Designing a minibinder against a DUF2442 domain-containing protein

The binder covers a surface made of a short helix, the end of a strand and several neighbouring loops. This surface, which mixes charged, polar and nonpolar side chains, belongs to a DUF2442 domain-containing protein from Burkholderiales. All structures and binding effects described here are computed, not measured.

Target sequence: MPIKARPFGCQEQFDWGADIHSVSYDGRLSIRVLRNRNRDDGIEVTFSQIDGFRLLDEVPLAEYWIAEDFPSGYPVLEVFDGGWAKEETARLGYTEQQREWMIVTAGACVSVFSKHEPEIHDAVWPAKV

Starting binder sequence: NRPRLIYAVKKFIERIKDRFFRMKPVIEYYWKVEGEISKERYKKLLNRFYQRSIVLINYILEKLQ

Co-folded model of the target and the binder:
Amino acid sequence: MPIKARPFGCQEQFDWGADIHSVSYDGRLSIRVLRNRNRDDGIEVTFSQIDGFRLLDEVPLAEYWIAEDFPSGYPVLEVFDGGWAKEETARLGYTEQQREWMIVTAGACVSVFSKHEPEIHDAVWPAKV
Amino acid sequence: NRPRLIYAVKKFIERIKDRFFRMKPVIEYYWKVEGEISKERYKKLLNRFYQRSIVLINYILEKLQ
Repeated sequence: MPIKARPFGCQEQFDWGADIHSVSYDGRLSIRVLRNRNRDDGIEVTFSQIDGFRLLDEVPLAEYWIAEDFPSGYPVLEVFDGGWAKEETARLGYTEQQREWMIVTAGACVSVFSKHEPEIHDAVWPAKV
Repeated sequence: NRPRLIYAVKKFIERIKDRFFRMKPVIEYYWKVEGEISKERYKKLLNRFYQRSIVLINYILEKLQ
């Protein structure tokens, strides 16, 4: 079954140079995404509760990119068919569908399991020295 | 200082090139072995990843300005 995803919460398509600024966890998961690596602005994506996450390079995620209608250029996606959620549901014997979210940049992608939609807002951070 | 910046830029460009060349055989596998994508889709994906690599390299080269 091909993987299906849709954009969530940000209708702007980021430049192909978008980059993960940081990922932090202190009971909430916060992912900061730069519109591109030469800018100091982007979005902050915050999950109030998660069941897990992973940060992977794009190559091991190739099965996502080959999906015919996979959205391109959007920084935040919800995966609603196939993908990691389907694999984990099957592995664990769960009958309840897990919700899978992806924060997509050119170099690294953060995948998140959360029952709750993330909060997304524009933000500016100091440039790295 | 400038020598450390040049070294970092070089290493980043090498990483981008490596990722592209590792991606190519993976999407080729989905076309030729699994049949999950067409030859036309394979060519489009390959070109998309190539063009993205160019964009990323240009962004990092701007750091030398």

The binder has 65 residues, with two helices joined by a loop. On its first helix, F12 rests against target R37, R19 and R22 form salt bridges with target D57, and Y30 lies on the target's helix. On its second, R52 pairs with target E58, while V55, L56 and Y59 meet the target's loops. Residues belong to the binder unless identified as the target's. Each variant is made from, and compared with, the running best, initially the starting design.

1. What does R22M, on the first helix, do? Result: Predicted binding is far weaker, and R22 stays. The arginine forms a salt bridge with target D57 and leans on target V59, whereas the methionine variant cannot be placed reliably on the target. Methionine is long but uncharged, which suggests that the charge pair matters here.

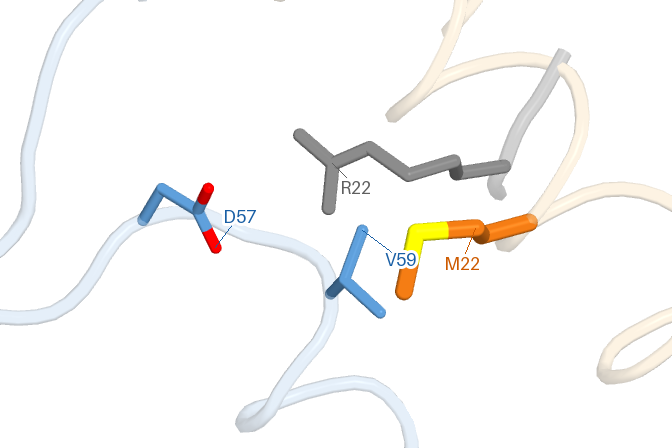
R22M beside target D57 and V59, with the old side chain in gray, the new one in orange and target residues in blue. Each close-up shows one of several predicted models, with close polar atoms joined by dashes; the text follows the consensus of the predictions, so the two can differ.

2. How does Y30R, farther along that helix, fare? Result: The variant is much less likely to bind, by the model, and is set aside. Y30 lies across target A62, E63 and I66; with arginine, no dependable bound arrangement emerges. Although arginine could in principle pair with target E63, this patch appears to prefer a broad aromatic ring.

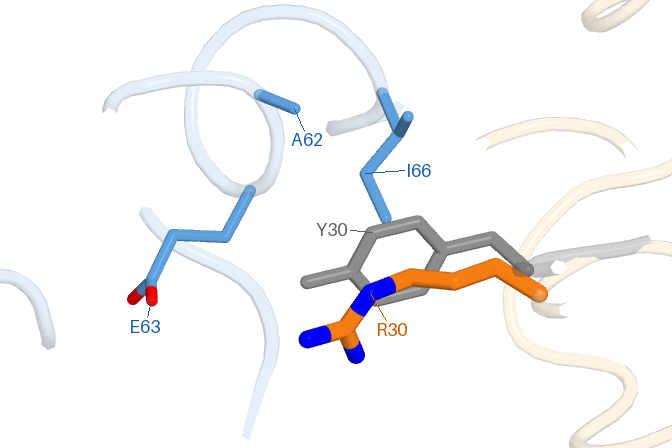
Y30R, overlaid on the earlier design's pose, with target A62, E63 and I66.

3. What follows from L56M, on the second helix? Result: Computed binding goes up, and this variant becomes the running best. Leucine touches target G17 and A106, and methionine keeps only the latter contact. Elsewhere, R19 gains a salt bridge with target E58 and stops packing against target G107. The flexible methionine may let the helices settle differently, but its own contacts do not explain the gain.

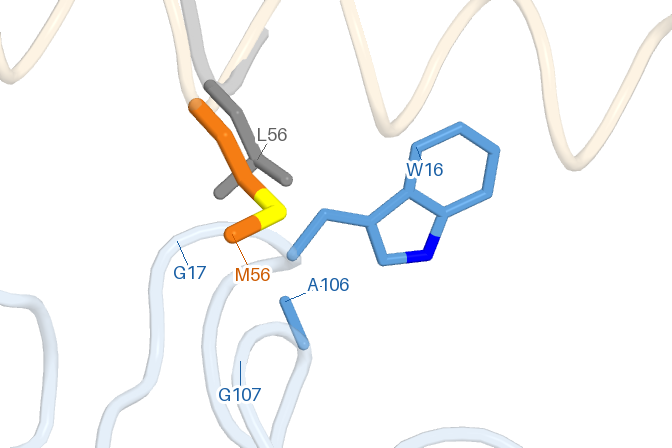
L56M with target W16, G17, A106 and G107.

4. Near the binder's C-terminus, what is the effect of K63Y? Result: The substitution is expected to hurt, so lysine remains. K63 only grazes target R37, N38 and K128. Tyrosine adds a hydrogen bond to the backbone of target R37, but R19 loses its salt bridge with target E58. The new bond may come at the cost of a poorer fit elsewhere.

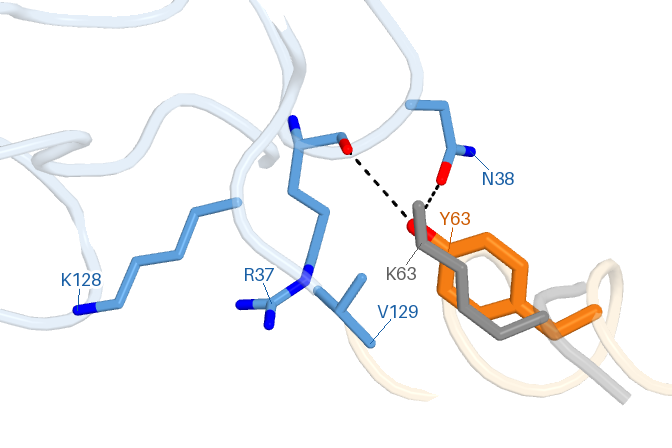
K63Y with target R37, N38, K128 and V129.

5. What happens when R52K and Y59L are combined on the second helix? Result: Predicted binding is stronger, and both are carried forward. Lysine preserves arginine's packing against target W16 and A106 and its salt bridge with target E58, adding a hydrogen bond to the backbone of target A106. Leucine gives up tyrosine's contacts with target D15, keeps those with target G17, N36 and N38, and reaches target R37. R19 regains packing against target G107, but loses its bridge to target E58 and its hydrogen bonds to the backbone of target A106 and G107. The smaller side chains may fit these loops better, though neither can be credited alone.

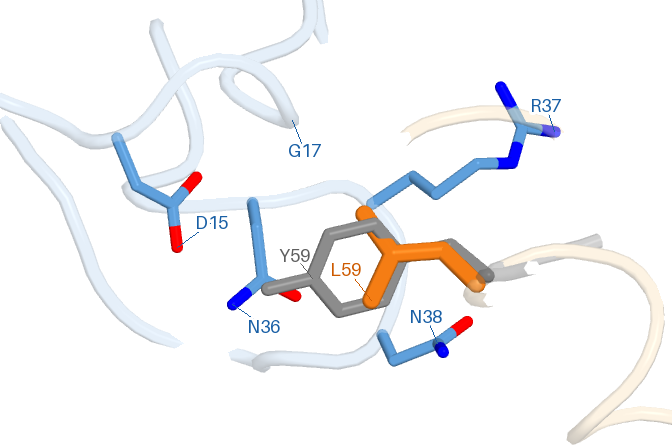
Y59L with target D15, G17, N36, R37 and N38.

6. How do F12E, on the first helix, and R48M, on the second, perform together? Result: The pair is superior by the score and joins the running best. Where phenylalanine simply rests against target R37, glutamate forms a salt bridge with it. Methionine lies against target W16, as arginine does before the change. The new charge pair is a plausible explanation, but the two effects are not separated.

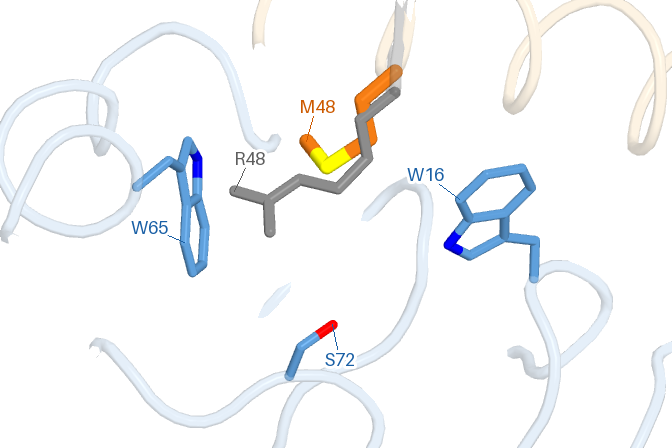
R48M with target W16, W65 and S72.

7. What comes of pairing Y30P with K52R? Result: Computed binding goes down sharply, and neither is kept. Y30 contacts target E63 and I66, and K52 contacts target W16, E58 and A106, but the variant has no trustworthy placement. Proline is the likelier cause, since it removes the aromatic ring and tends to disrupt helices, while earlier designs accommodate arginine at position 52.

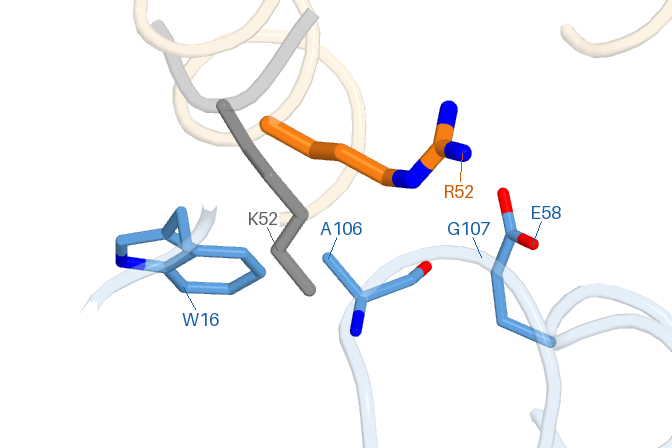
K52R with target W16, E58, A106 and G107.

8. In the connecting loop, what does I37F do? Result: It is expected to hurt greatly, and I37 stays. Isoleucine nestles against target I66, whereas phenylalanine leaves the binder's position uncertain. Both side chains are hydrophobic, so the trouble probably lies in the size or shape of the ring.

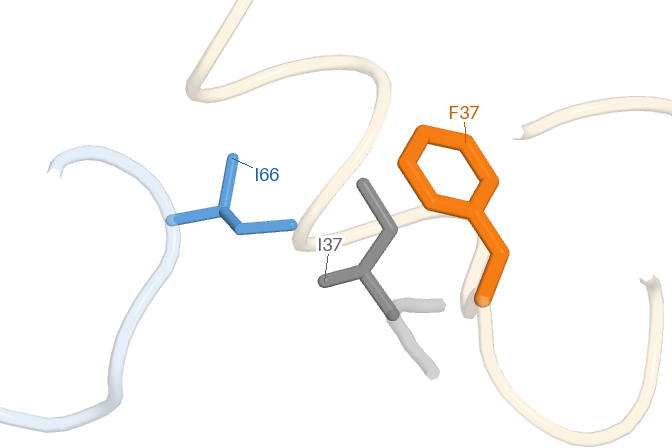
I37F with target I66.

9. How does I60E, late in the second helix, compare? Result: By the model, this variant is more likely to bind, and it becomes the running best. A packing contact with target R37 turns into a salt bridge. Nearby, K63 comes to rest on target N38, while E62 loses its hydrogen bond to that residue. With E12 and E60 both available to it, the target's arginine seems better served by acidic partners than by nonpolar ones.

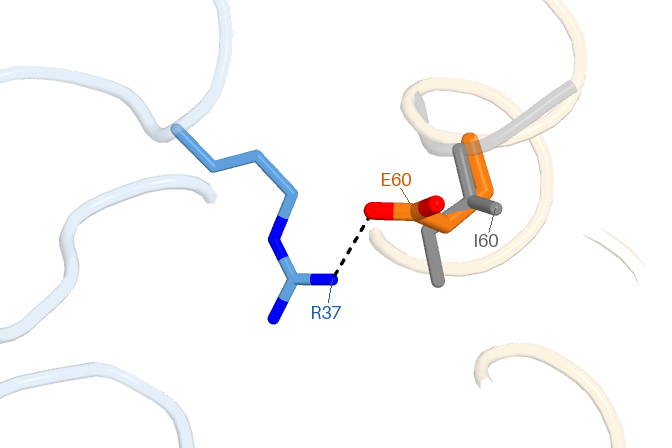
I60E with target R37.

10. What is the effect of R19L and V55I, one on each helix? Result: The variant is far inferior by the score and is dropped. R19 forms a salt bridge with target D57 and also lies along target E58 and G107, while V55 touches target W16. No reliable complex is predicted after the change. Losing the charge pair is the more obvious suspect, although crowding by isoleucine cannot be excluded.

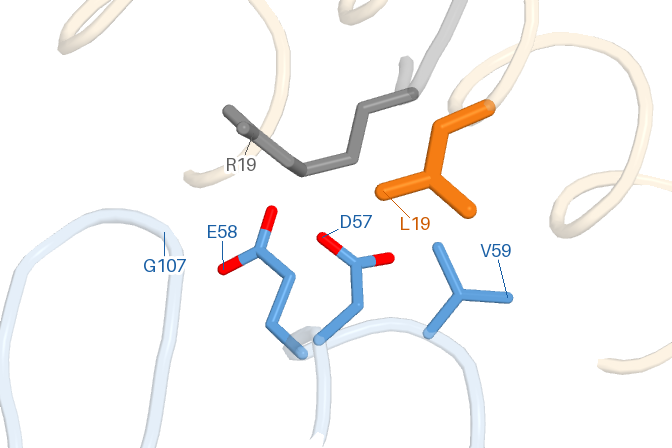
R19L, overlaid on the earlier design's pose, with target D57, E58, V59 and G107.

11. What happens with E36W, in the loop? Result: Predicted binding is about the same, and the running best keeps E36. Glutamate only brushes target M1 and I66, while tryptophan packs against both and against target E63. The added contact brings no clear benefit, for reasons the contacts alone do not reveal.

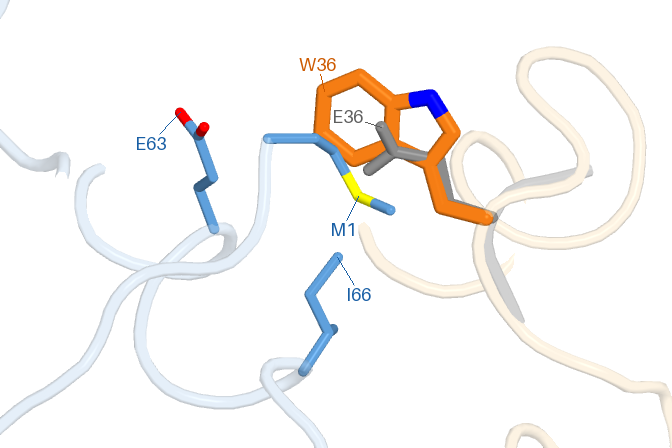
E36W with target M1, E63 and I66.

12. How does the second helix respond to K52S? Result: Computed binding goes down, so K52 is retained. Serine still touches target W16, but lacks lysine's salt bridge with target E58 and its packing and hydrogen bond with target A106. R19 also loses its bridge to target D57, and Y30 its contact with target A62. New hydrogen bonds to the target's backbone, from R19 to target G107 and from R41 to target W65, apparently cannot make up for a long, positive side chain.

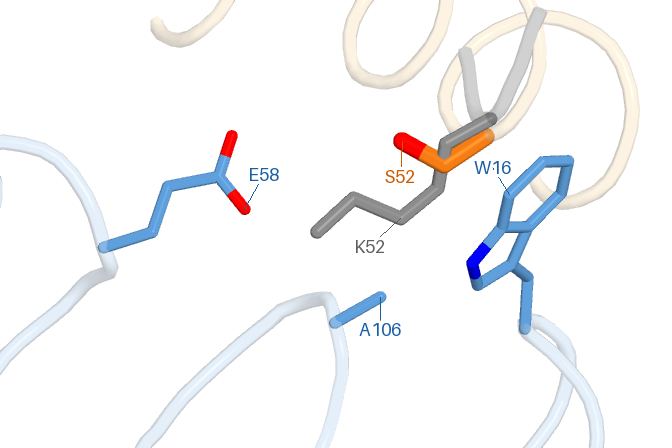
K52S with target W16, E58 and A106.

13. Early in the second helix, what does R41E do? Result: Predicted binding becomes much weaker, and R41 stays. Arginine donates hydrogen bonds to the backbone of target I66 and A67 and pairs with target E68. Glutamate makes no lasting contact with the target. It cannot donate those bonds, and target E68 probably repels it.

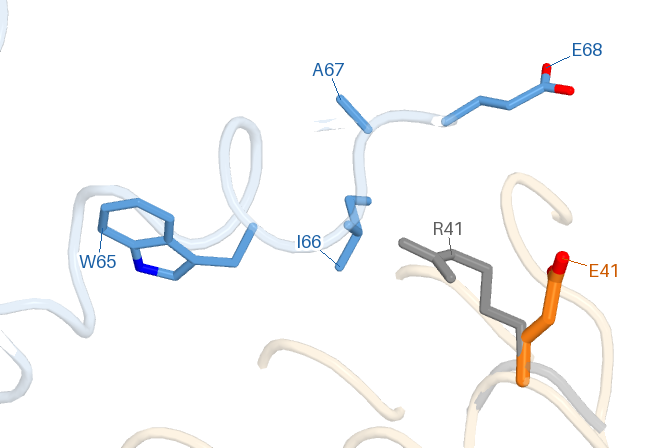
R41E with target W65, I66, A67 and E68.

14. What follows from M23G, on the first helix, together with I37K, in the loop? Result: The model rates this variant far less likely to bind, and it is discarded. M23 covers target E58 and V59, and I37 meets target I66; the variant finds no convincing position. Glycine removes a side chain and can loosen a helix, while lysine brings charge to a nonpolar contact. Either or both could be responsible.

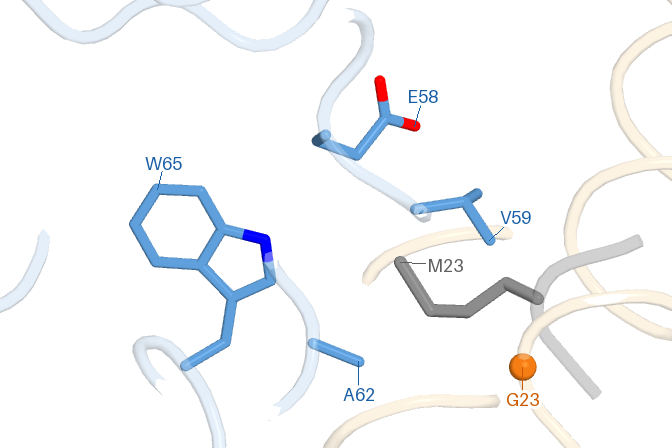
M23G with target E58, V59, A62 and W65.

15. How does M48Y, on the second helix, fare? Result: Computed binding is essentially unchanged, and M48 remains. Tyrosine lies against target W16 just as methionine does, and R41 gains a hydrogen bond to the backbone of target W65. Arginine, methionine and tyrosine all reach target W16 from here, suggesting a position that tolerates various large side chains.

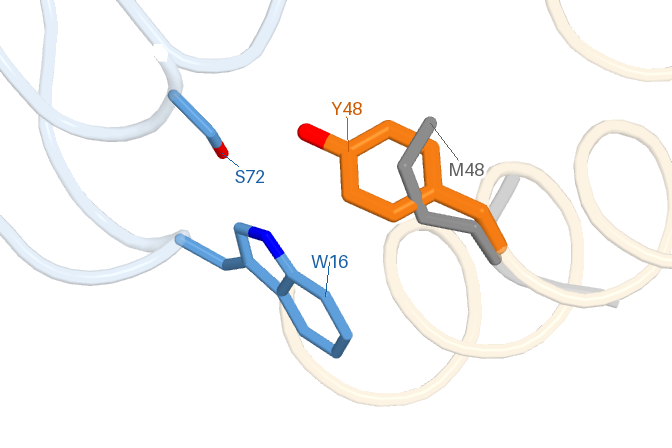
M48Y with target W16 and S72.

16. What do I27F, on the first helix, and R41D, on the second, do together? Result: They are expected to hurt badly, and neither is adopted. I27 has only glancing contact with target A62 and I66, whereas R41 engages target I66, A67 and E68. The variant's bound position is unresolved. Reversing the charge at position 41 could be enough, as R41E suggests, though the bulkier phenylalanine may contribute.

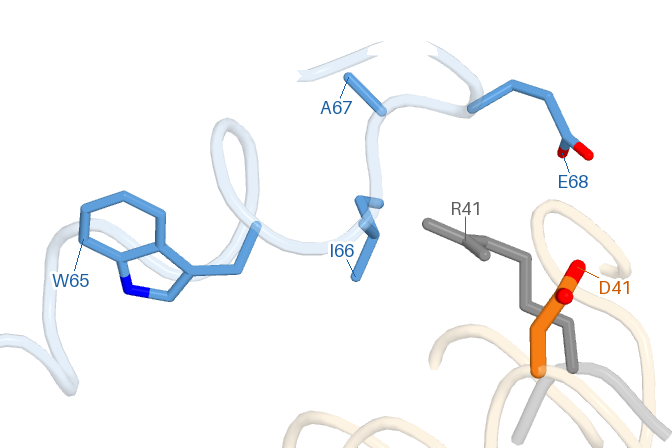
R41D, overlaid on the earlier design's pose, with target W65, I66, A67 and E68.

17. What about I27V combined with K52L? Result: By the score, the variant is greatly inferior, and the running best stands. No dependable complex is available to inspect. Valine trims a side chain that scarcely reaches target A62 and I66, while leucine can reproduce neither lysine's salt bridge with target E58 nor its hydrogen bond to target A106. K52S points toward position 52 as a cause, but I27V may share in this larger loss.

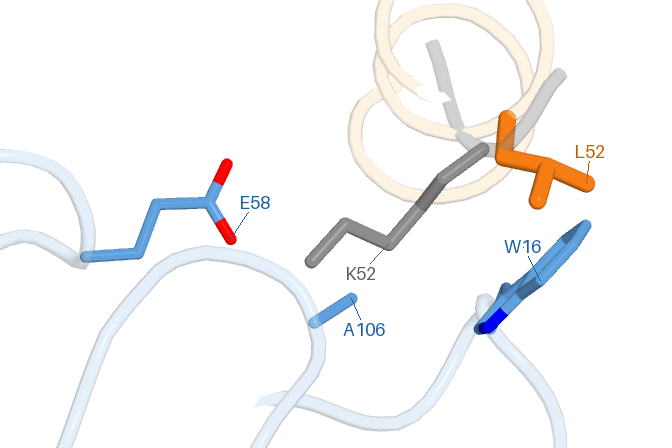
K52L, overlaid on the earlier design's pose, with target W16, E58 and A106.

18. How do R22Y and K63R, on separate helices, compare with the running best? Result: Predicted binding is weaker, and neither is carried forward. Tyrosine maintains contact with target V59 but gives up the salt bridge with target D57. At position 63, arginine only skims target N38, against which lysine packs. The missing bridge fits the outcome of R22M, although both substitutions may matter.

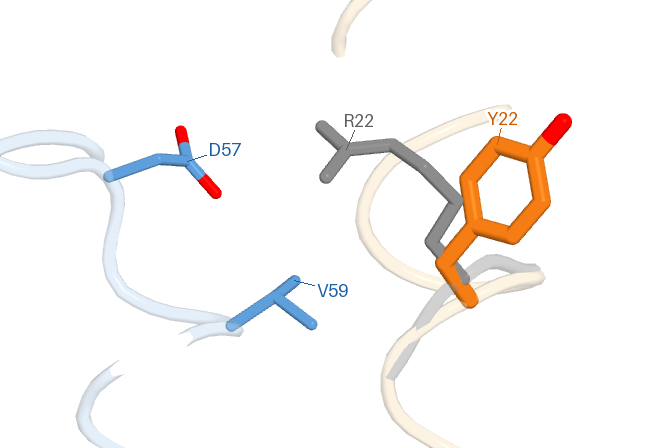
R22Y with target D57 and V59.

The overall best is variant 9, which carries F12E, R48M, R52K, L56M, Y59L and I60E. Its predicted binding is far stronger than that of the starting design, and its interface is modelled with confidence.

Final binder sequence: NRPRLIYAVKKEIERIKDRFFRMKPVIEYYWKVEGEISKERYKKLLNMFYQKSIVMINLELEKLQ

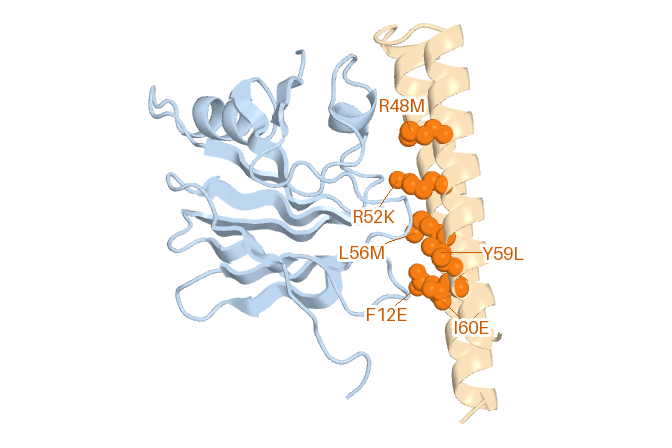
The whole final complex, with the target in pale blue, the binder in pale orange and side chains that differ from the start as orange spheres.

Against this target, the predictions favor charges matched patch by patch. The acidic residues call for long, positive side chains: R19 and R22 at target D57, K52 at target E58, and R41 at target E68, with K52 and R41 also bonding to the target's backbone. Target R37 favors acidic partners, with direct support for E60 and support from a paired substitution for E12.

Around these charges, the predictions favor well-fitted packing: aromatic Y30 on the target's helix, aliphatic I37 at target I66, M23 over target E58 and V59, and M56 at target A106. L45, F49, V55 and L59 also line the interface, though none is varied alone. Positions 36 and 48 accept aromatic rings with little predicted effect. The changes to avoid are removing or reversing the positive charges that face the target's acids, putting a ring at position 37 or 63, replacing Y30 with arginine and, probably, placing proline or glycine on the contact face of the first helix.